Side-chain replacements in a minibinder against a flavin reductase-like protein

The binder covered a surface of helices, strands and connecting loops on a flavin reductase-like domain-containing protein from Gammaproteobacteria. It had 84 residues and met the target mainly through its first two helices and a long loop. All structures and all shifts in binding described here were computed, and none was checked by measurement.

Target sequence: MTTEIFKQALGRFATGVCVVNFLDGDVAEGVTISAFSSLSLAPQKVLFCLGNQGKSQQRFQQVDRFSISILTAEQTVLAYQFAGESRDGIESQLMTVDGLPAVRDALAVLVCAKGASYPEGDHDIVIGDVQQIVLGDSQKAPLLYYRSTMSEGPIYET

Starting binder sequence: GKILELDEIFEIVEEFMKEKGYNEKQKAALYPQLVKLLKKENGLSDSPLDLKAYPVTIAKEKLIKLLDDFDKNVDEYVAEFARQ

Computed backbone of the complex, before any changes:
């Protein structure tokens, strides 16, 4: 099976966009992730997949707690910044939740204890044991990732 | 020419945006063009979001060309991005 067909198939699965934040010493770090899923209601667990061939895994290795921020469409620049190596101006976009950096004004923030990690090829499946949830403004449009394009998702009105 | 690594790439791009005084819409339009170029030059798929998972590099002259082309056409790129 060719790599190109696999990439095309995966791109057809629309996702939200998250930022995983943590402390590396005193430094707020982050990584932009689309490979996120709920996992369990009782106990409350989530997972995300972290690339294990580079700096992201190295920085995350000694972490025992992290946050997951589900992004709004207004946070596209921040999503690209945490996808790369931006250091400029990101601190004003963060807040502190239970001693952890998290994205200010996200749709939701999940505060997690780091659970088990499972290496699976070039990514690790990282379990998050949810400790706290902060809900943001539900009237903000979500940031979507579809066919390698970030875009504004729908706003549901009731 | 000089080969840049990911941290150098983002540092140059951020300094460029500060020098030009780009607003949030202009920044949002630039980053997709940067990421598209970096993935093309490194043989990466479109799927992964985290560039830090890979040893991303680019020749400095190619980065400068992207930035110059973007700046000369910034209104067109912003309008194109806004339609998505």
């Amino acid at each position: 099976m060719t790599t190109e067909i696999f990439k095309q198939a995966l791109g057809r699965f629309a996702t939200g966009v998250c930022v995983v934040n943590f402390l590396d010493g005193d430094v707020a770090e982050g990584v932009t992730i689309s490979a996120f899923s709920s996992l369990s209601l009782a106990p409350q667990k989530v997972l995300f997949c972290l690339g294990n061939q580079g700096k992201s895994q190295q920085r995350f290795q000694q972490v025992d707690r992290f946050s997951i921020s589900i992004l709004t469409a207004e946070q596209t620049v921040l999503a690209y910044q945490f996808a790369g190596e931006s250091r400029d101006g990101i601190e004003s976009q963060l807040m502190t939740v239970d001693g952890l950096p998290a994205v200010r004004d996200a749709l939701a923030v999940l505060v997690c204890a780091k659970g088990a990690s499972y290496p699976e090829g070039d990514h690790d499946i990282v379990i998050g044991d949810v400790q706290q949830i902060v809900l943001g403004d539900s009237q903000k449009a979500p940031l979507l990732y579809y066919r390698s394009t970030m875009s504004e998702g729908p706003i549901y009105e009731t | 020419g000089k080969i840049l690594e990911l941290d150098e790439i983002f540092e140059i791009v951020e300094e460029f945006m500060k020098e030009k005084g780009y607003n949030e819409k202009q920044k949002a339009a630039l980053y997709p063009q940067l990421v598209k170029l970096l993935k093309k030059e490194n043989g990466l798929s479109d799927s992964p979001l985290d560039l830090k998972a890979y040893p991303v590099t680019i020749a400095k002259e190619k980065l400068i060309k992207l930035l110059d082309d973007f700046d000369k056409n910034v209104d067109e790129y912003v309008a194109e991005f806004a339609r998505q």

Residues belong to the binder unless marked as the target's. Each candidate was made from the running best and compared with it. Replacements came in pairs, so their individual effects could only be inferred.

1. L6->Y + S45->D. L6, in helix 1, lay against target E85, and loop residue S45 against target K7. The candidate ranked far lower and was dropped. Y6 hydrogen-bonded to the backbone of target A83, but D45 only grazed target K7, and D46 lost its contacts with target Y145 and S148. Disturbance of the loop may have outweighed the new bond.

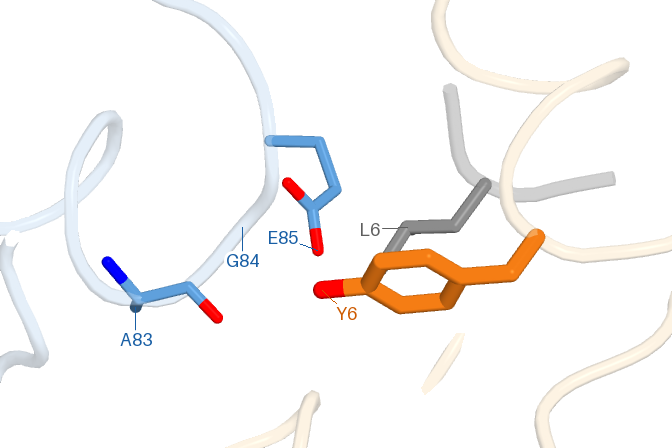
L6->Y near target A83, G84 and E85, with the old side chain gray, the new one orange and target residues blue. Here and below, any dashes link polar atoms that lie close in one sampled model; the discussion ignores those that don't recur across predictions.

2. D46->L + K52->D. In the loop, D46 made a backbone hydrogen bond to target Y145 and touched target S148, while K52 bonded to the backbone of target G30, K55, F82 and G84. Predicted binding was sharply reduced, and the pair was discarded. No reliable pose emerged. Leucine lacks a polar side chain, and aspartate cannot donate hydrogen bonds to carbonyls as lysine does, so either could have contributed.

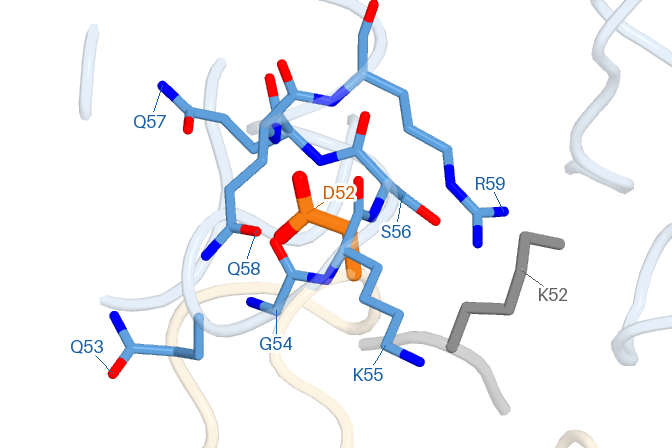
K52->D laid onto the earlier pose, beside target Q53 through R59.

3. E14->P + L49->I. E14, in helix 1, hydrogen-bonded to target S86, and loop residue L49 rested on target V17, T32, S34, Y145 and M150. This candidate underperformed badly in silico and was not kept. P14 had no lasting contact, while I49 retained target T32, Y145 and M150. Proline, which disrupts helices, was the likelier cause.

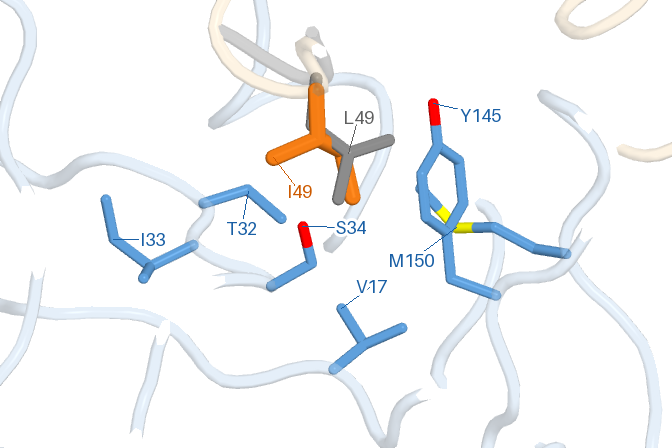
L49->I among target V17, T32, S34, Y145 and M150.

4. S47->Y + F81->R. Loop residue S47 scarcely reached target L10 and Y145, and F81, in helix 3, only brushed target T76. The pair was predicted to stabilize the complex and became the running best. Y47 settled against target L10, A35 and H123, and R81 hydrogen-bonded to the backbone of target M150. The ring probably filled space that serine had left empty, while arginine supplied a far-reaching donor.

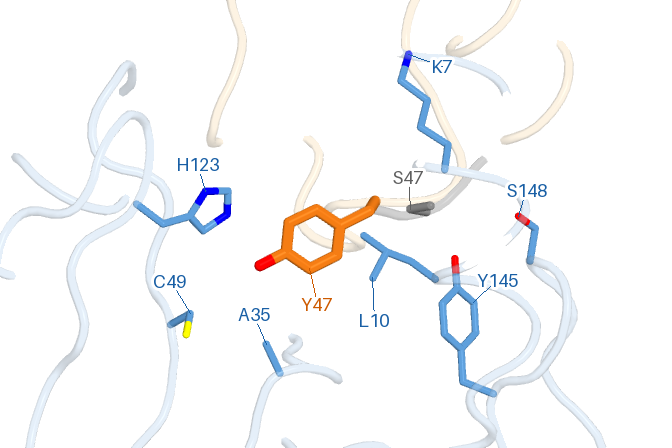
S47->Y with target L10, A35, H123 and Y145.

5. L6->G + K40->E. L6 covered target G84 and E85, whereas K40, in helix 2, had no regular partner. The candidate was predicted to bind much more weakly and was set aside. G6 hardly met target E85, E40 made no lasting contact, and the R81 bond disappeared. Glycine likely both removed packing and loosened helix 1.

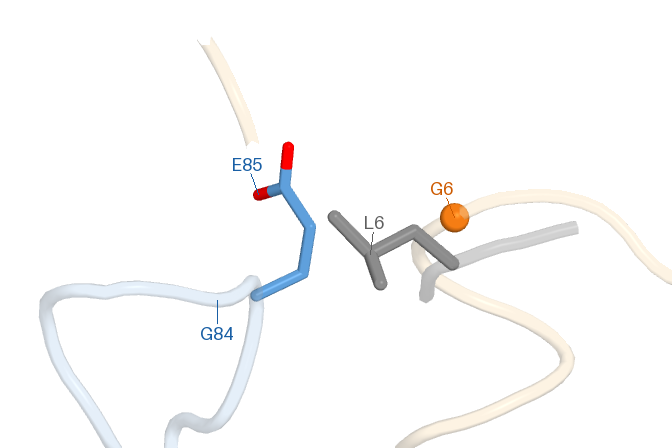
L6->G beside target G84 and E85.

6. L51->F + A53->S. In the loop, L51 formed a backbone-to-backbone hydrogen bond with target A83, and A53 lay loosely by target G51, Q53, G54 and S56. The candidate ranked lower, leaving the running best in place. F51 kept the bond and added packing on target A83, and S53 bonded to the backbone of target G51. These gains did not explain the decline.

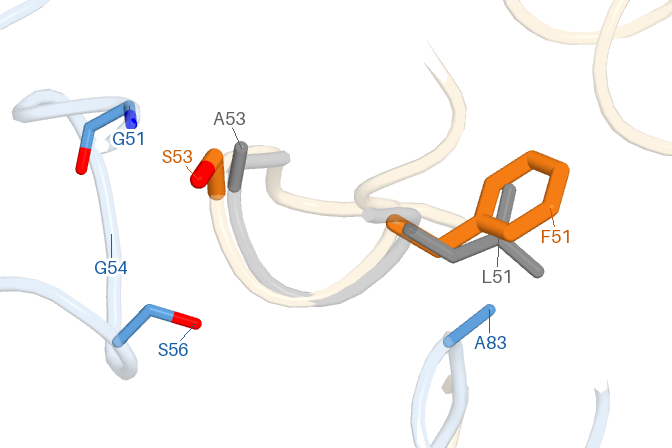
L51->F + A53->S with target G51, G54, S56 and A83.

7. Y31->I + L51->K. Y31, in helix 2, leaned on target V77 and Y80, and L51 held its backbone bond to target A83. The pair was predicted to destabilize the complex severely and was rejected. The binder could not be placed with confidence. Loss of the aromatic face, or a charge at a formerly hydrophobic position, may have been responsible.

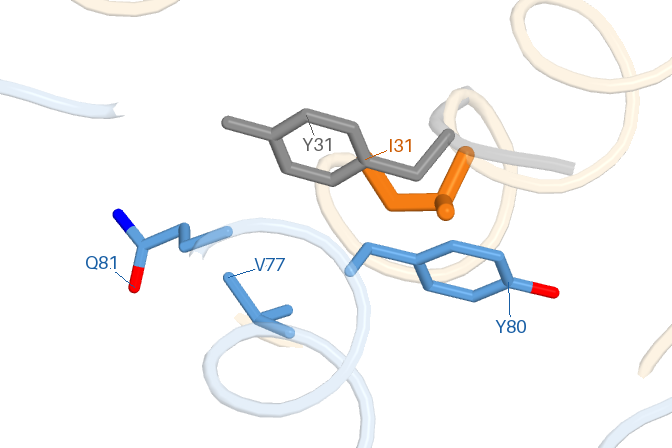
Y31->I laid onto the earlier pose, near target V77, Y80 and Q81.

8. V35->F + L49->I. V35, in helix 2, touched target Y80, and L49 sat on target T32, Y145 and M150. Predicted binding was improved, and both replacements were carried forward. F35 spanned target Y80 and A83, while I49 added target I33 and S34. Fuller hydrophobic packing was a plausible reason, and the result reinforced the suspicion of proline in candidate 3.

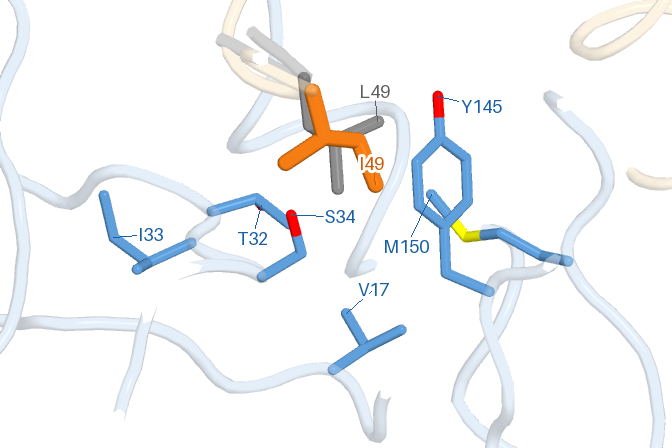
L49->I with target T32, I33, S34, Y145 and M150.

9. E14->D + K52->E. E14 hydrogen-bonded to target S86, and K52 bonded to the backbone of target G30, K55, F82 and G84. Predicted binding was essentially unchanged, so the running best stood. D14 preserved its bond, and E52 found new ones with target S56 and A83, despite the like charge of target E85 nearby. The new bonds apparently compensated, suggesting that negative charge at 52 did not alone explain candidate 2.

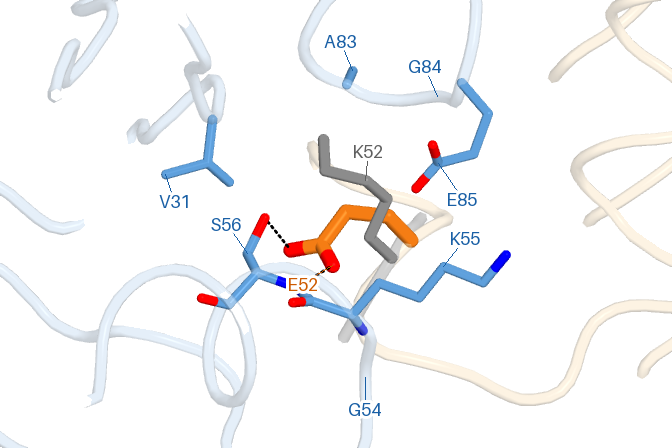
K52->E near target V31, S56, A83 and E85.

10. Y31->W + L44->H. Y31 lay across target V77, Y80 and Q81, and loop residue L44 grazed target K7. The candidate ranked far lower and was abandoned. The binder adopted a different pose, with W31 touching only target V77 and H44 lacking a steady partner. Together with candidate 7, this suggested that the site suited tyrosine's particular shape.

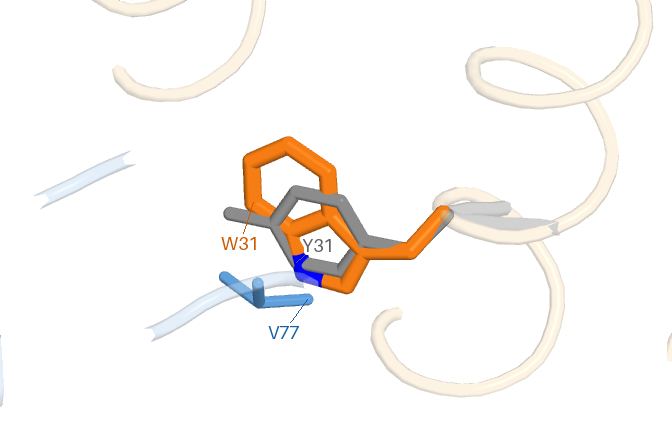
Y31->W beside target V77, with the old binder laid onto the new pose.

11. F10->K + L51->F. F10, in helix 1, covered target G84, E85 and S86, and L51 was backbone-bonded to target A83. Predicted binding was greatly reduced, and neither replacement was retained. The pose became uncertain. Since F51 had accompanied a milder decline in candidate 6, losing the F10 ring probably mattered, even though lysine could in principle pair with target E85.

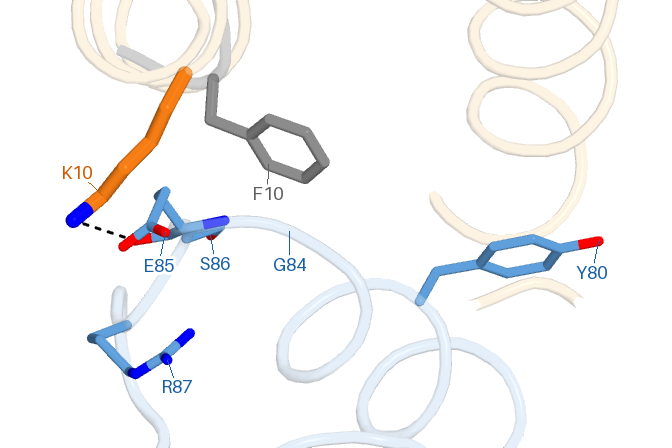
F10->K near target G84, E85 and S86.

12. P32->E + Y54->R. P32, in helix 2, touched target Y80, while loop residue Y54 rested on target Q53 and hydrogen-bonded to target D122. The candidate outperformed the running best in silico and succeeded it. E32 only skimmed target Y80 and T149, R54 stayed on target Q53, and A53 gained a backbone bond to that residue. Removing a helical proline or reseating the loop may have helped, although K52 lost its bond to target G30.

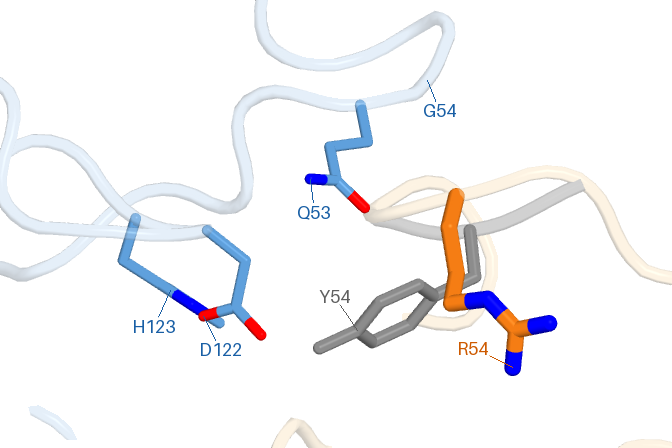
Y54->R with target Q53, G54, D122 and H123.

13. K39->G + D50->Y. K39, in helix 2, hydrogen-bonded to target Y145, and loop residue D50 touched target V31 and bonded to target S56. Much weaker binding was predicted, and the candidate went no further. G39 lost contact, Y50 bonded instead to target S34 and A35, and D46 lost its backbone bond to target Y145. The new bonds apparently could not offset those surrendered.

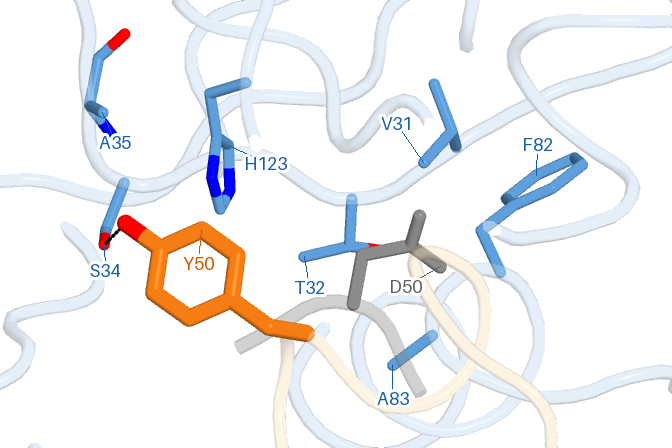
D50->Y near target V31, S34 and A35.

14. E32->M + K52->L. E32 was marginal to target Y80 and T149, and K52 bonded to the backbone of target K55, S56, F82 and G84. The pair underperformed in silico and was not adopted. M32 remained peripheral. L52 packed against target V31 and A83 through E85 but lost the bonds to target F82 and G84, and D50 released target S56. Packing seemed a poor substitute for hydrogen bonding here.

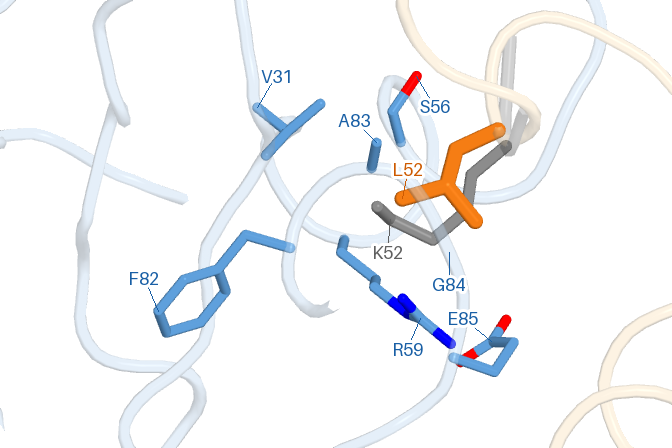
K52->L among target V31, S56, F82, A83, G84 and E85.

15. D7->L + K27->R. D7, in helix 1, lay against target E85, and K27, in helix 2, just reached target V77. The candidate ranked far lower and was discarded. No dependable pose was obtained, and the modest original contacts did not account for so large an effect.

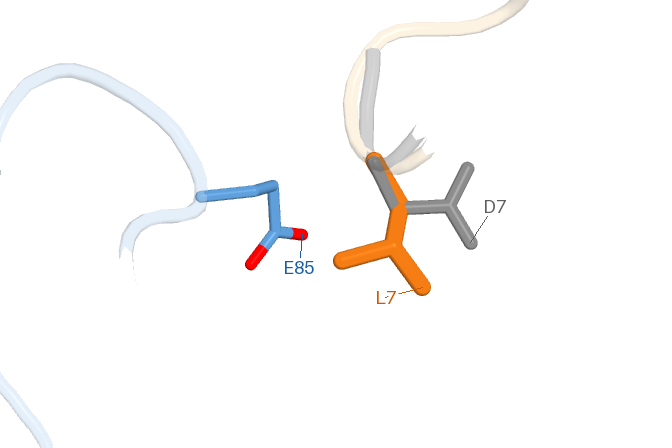
D7->L laid onto the earlier pose, next to target E85.

16. K18->T + D50->E. K18, in helix 1, formed a salt bridge with target D88, and D50 hydrogen-bonded to target S56. Strong destabilization of the complex was predicted, so the running best was retained. T18 made no lasting contact, and the longer E50 bonded to the backbone of target G51 instead of target S56. Losing the salt bridge, the original D50 geometry or both was the probable cost.

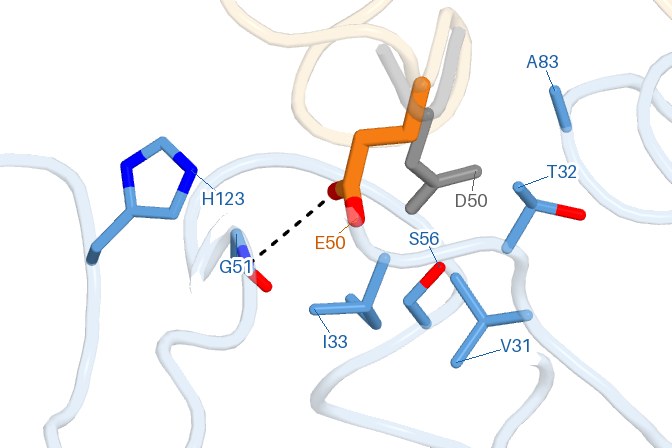
D50->E near target V31, G51 and S56.

17. A28->Y + R54->L. A28, in helix 2, lay just within reach of target T76, V77 and Y80, and R54 rested on target Q53. The candidate was predicted to bind more weakly and was dropped. Y28 packed against target T76 and Y80 and bonded to the backbone of target M150, but L54 largely withdrew from target Q53. Position 54 may have needed a longer, polar-tipped side chain.

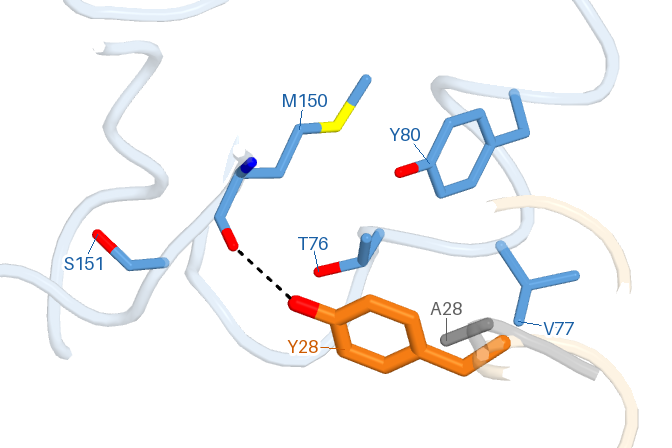
A28->Y with target T76, V77, Y80 and M150.

18. K39->R + I49->L. K39 hydrogen-bonded to target Y145, and I49 sat on target T32, I33, Y145 and M150. The candidate ranked about level and did not displace the running best. R39 kept the bond, and L49 kept its partners except target I33. Both positions appeared to tolerate conservative exchange, hinting that F35 had contributed more than I49 in candidate 8.

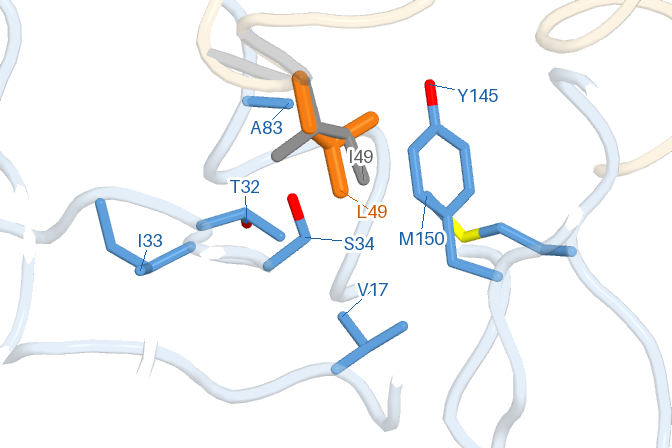
I49->L among target T32, I33, Y145 and M150.

Candidate 12 was the best overall. It carried P32->E + V35->F + S47->Y + L49->I + Y54->R + F81->R, ranked far higher than the starting binder and had a confidently predicted interface.

Final binder sequence: GKILELDEIFEIVEEFMKEKGYNEKQKAALYEQLFKLLKKENGLSDYPIDLKARPVTIAKEKLIKLLDDFDKNVDEYVAERARQ

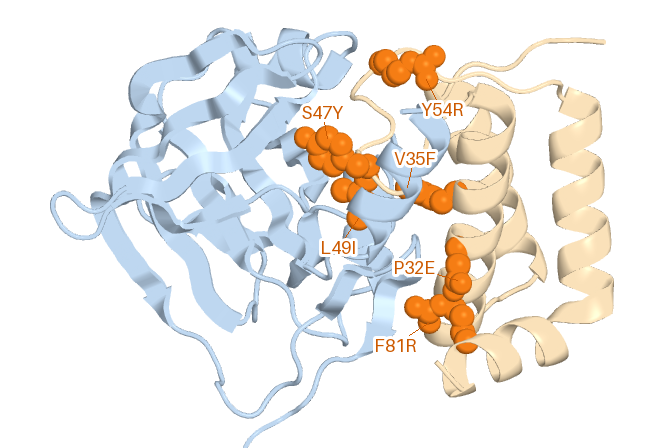
The final complex, with the target pale blue, the binder pale orange and side chains differing from the start as orange spheres.

The predictions favored a loop that combined packing with hydrogen bonding. It carried tyrosine at 47 against target L10, A35 and H123, and isoleucine or leucine at 49 on target T32, Y145 and M150. D46 bonded to target Y145 and S148, D50 to target S56, and the backbone of 51 through 53 to the target's backbone. Position 51 fared best as leucine, 52 as lysine or glutamate, and 54 as arginine.

On the helices, the predictions favored L6 and F10 over target G84 and E85, and Y31 and F35 around target Y80. Polar support came from an acid at 14 for target S86, K18 for target D88, lysine or arginine at 39 for target Y145, and R81 for the backbone of target M150. Within the limits of paired replacements, they argued against introducing glycine or proline into helices, exchanging the rings at 10 and 31, enlarging D50, or replacing D7, D46 or K52 with leucine. Added contacts alone did not guarantee better predicted binding.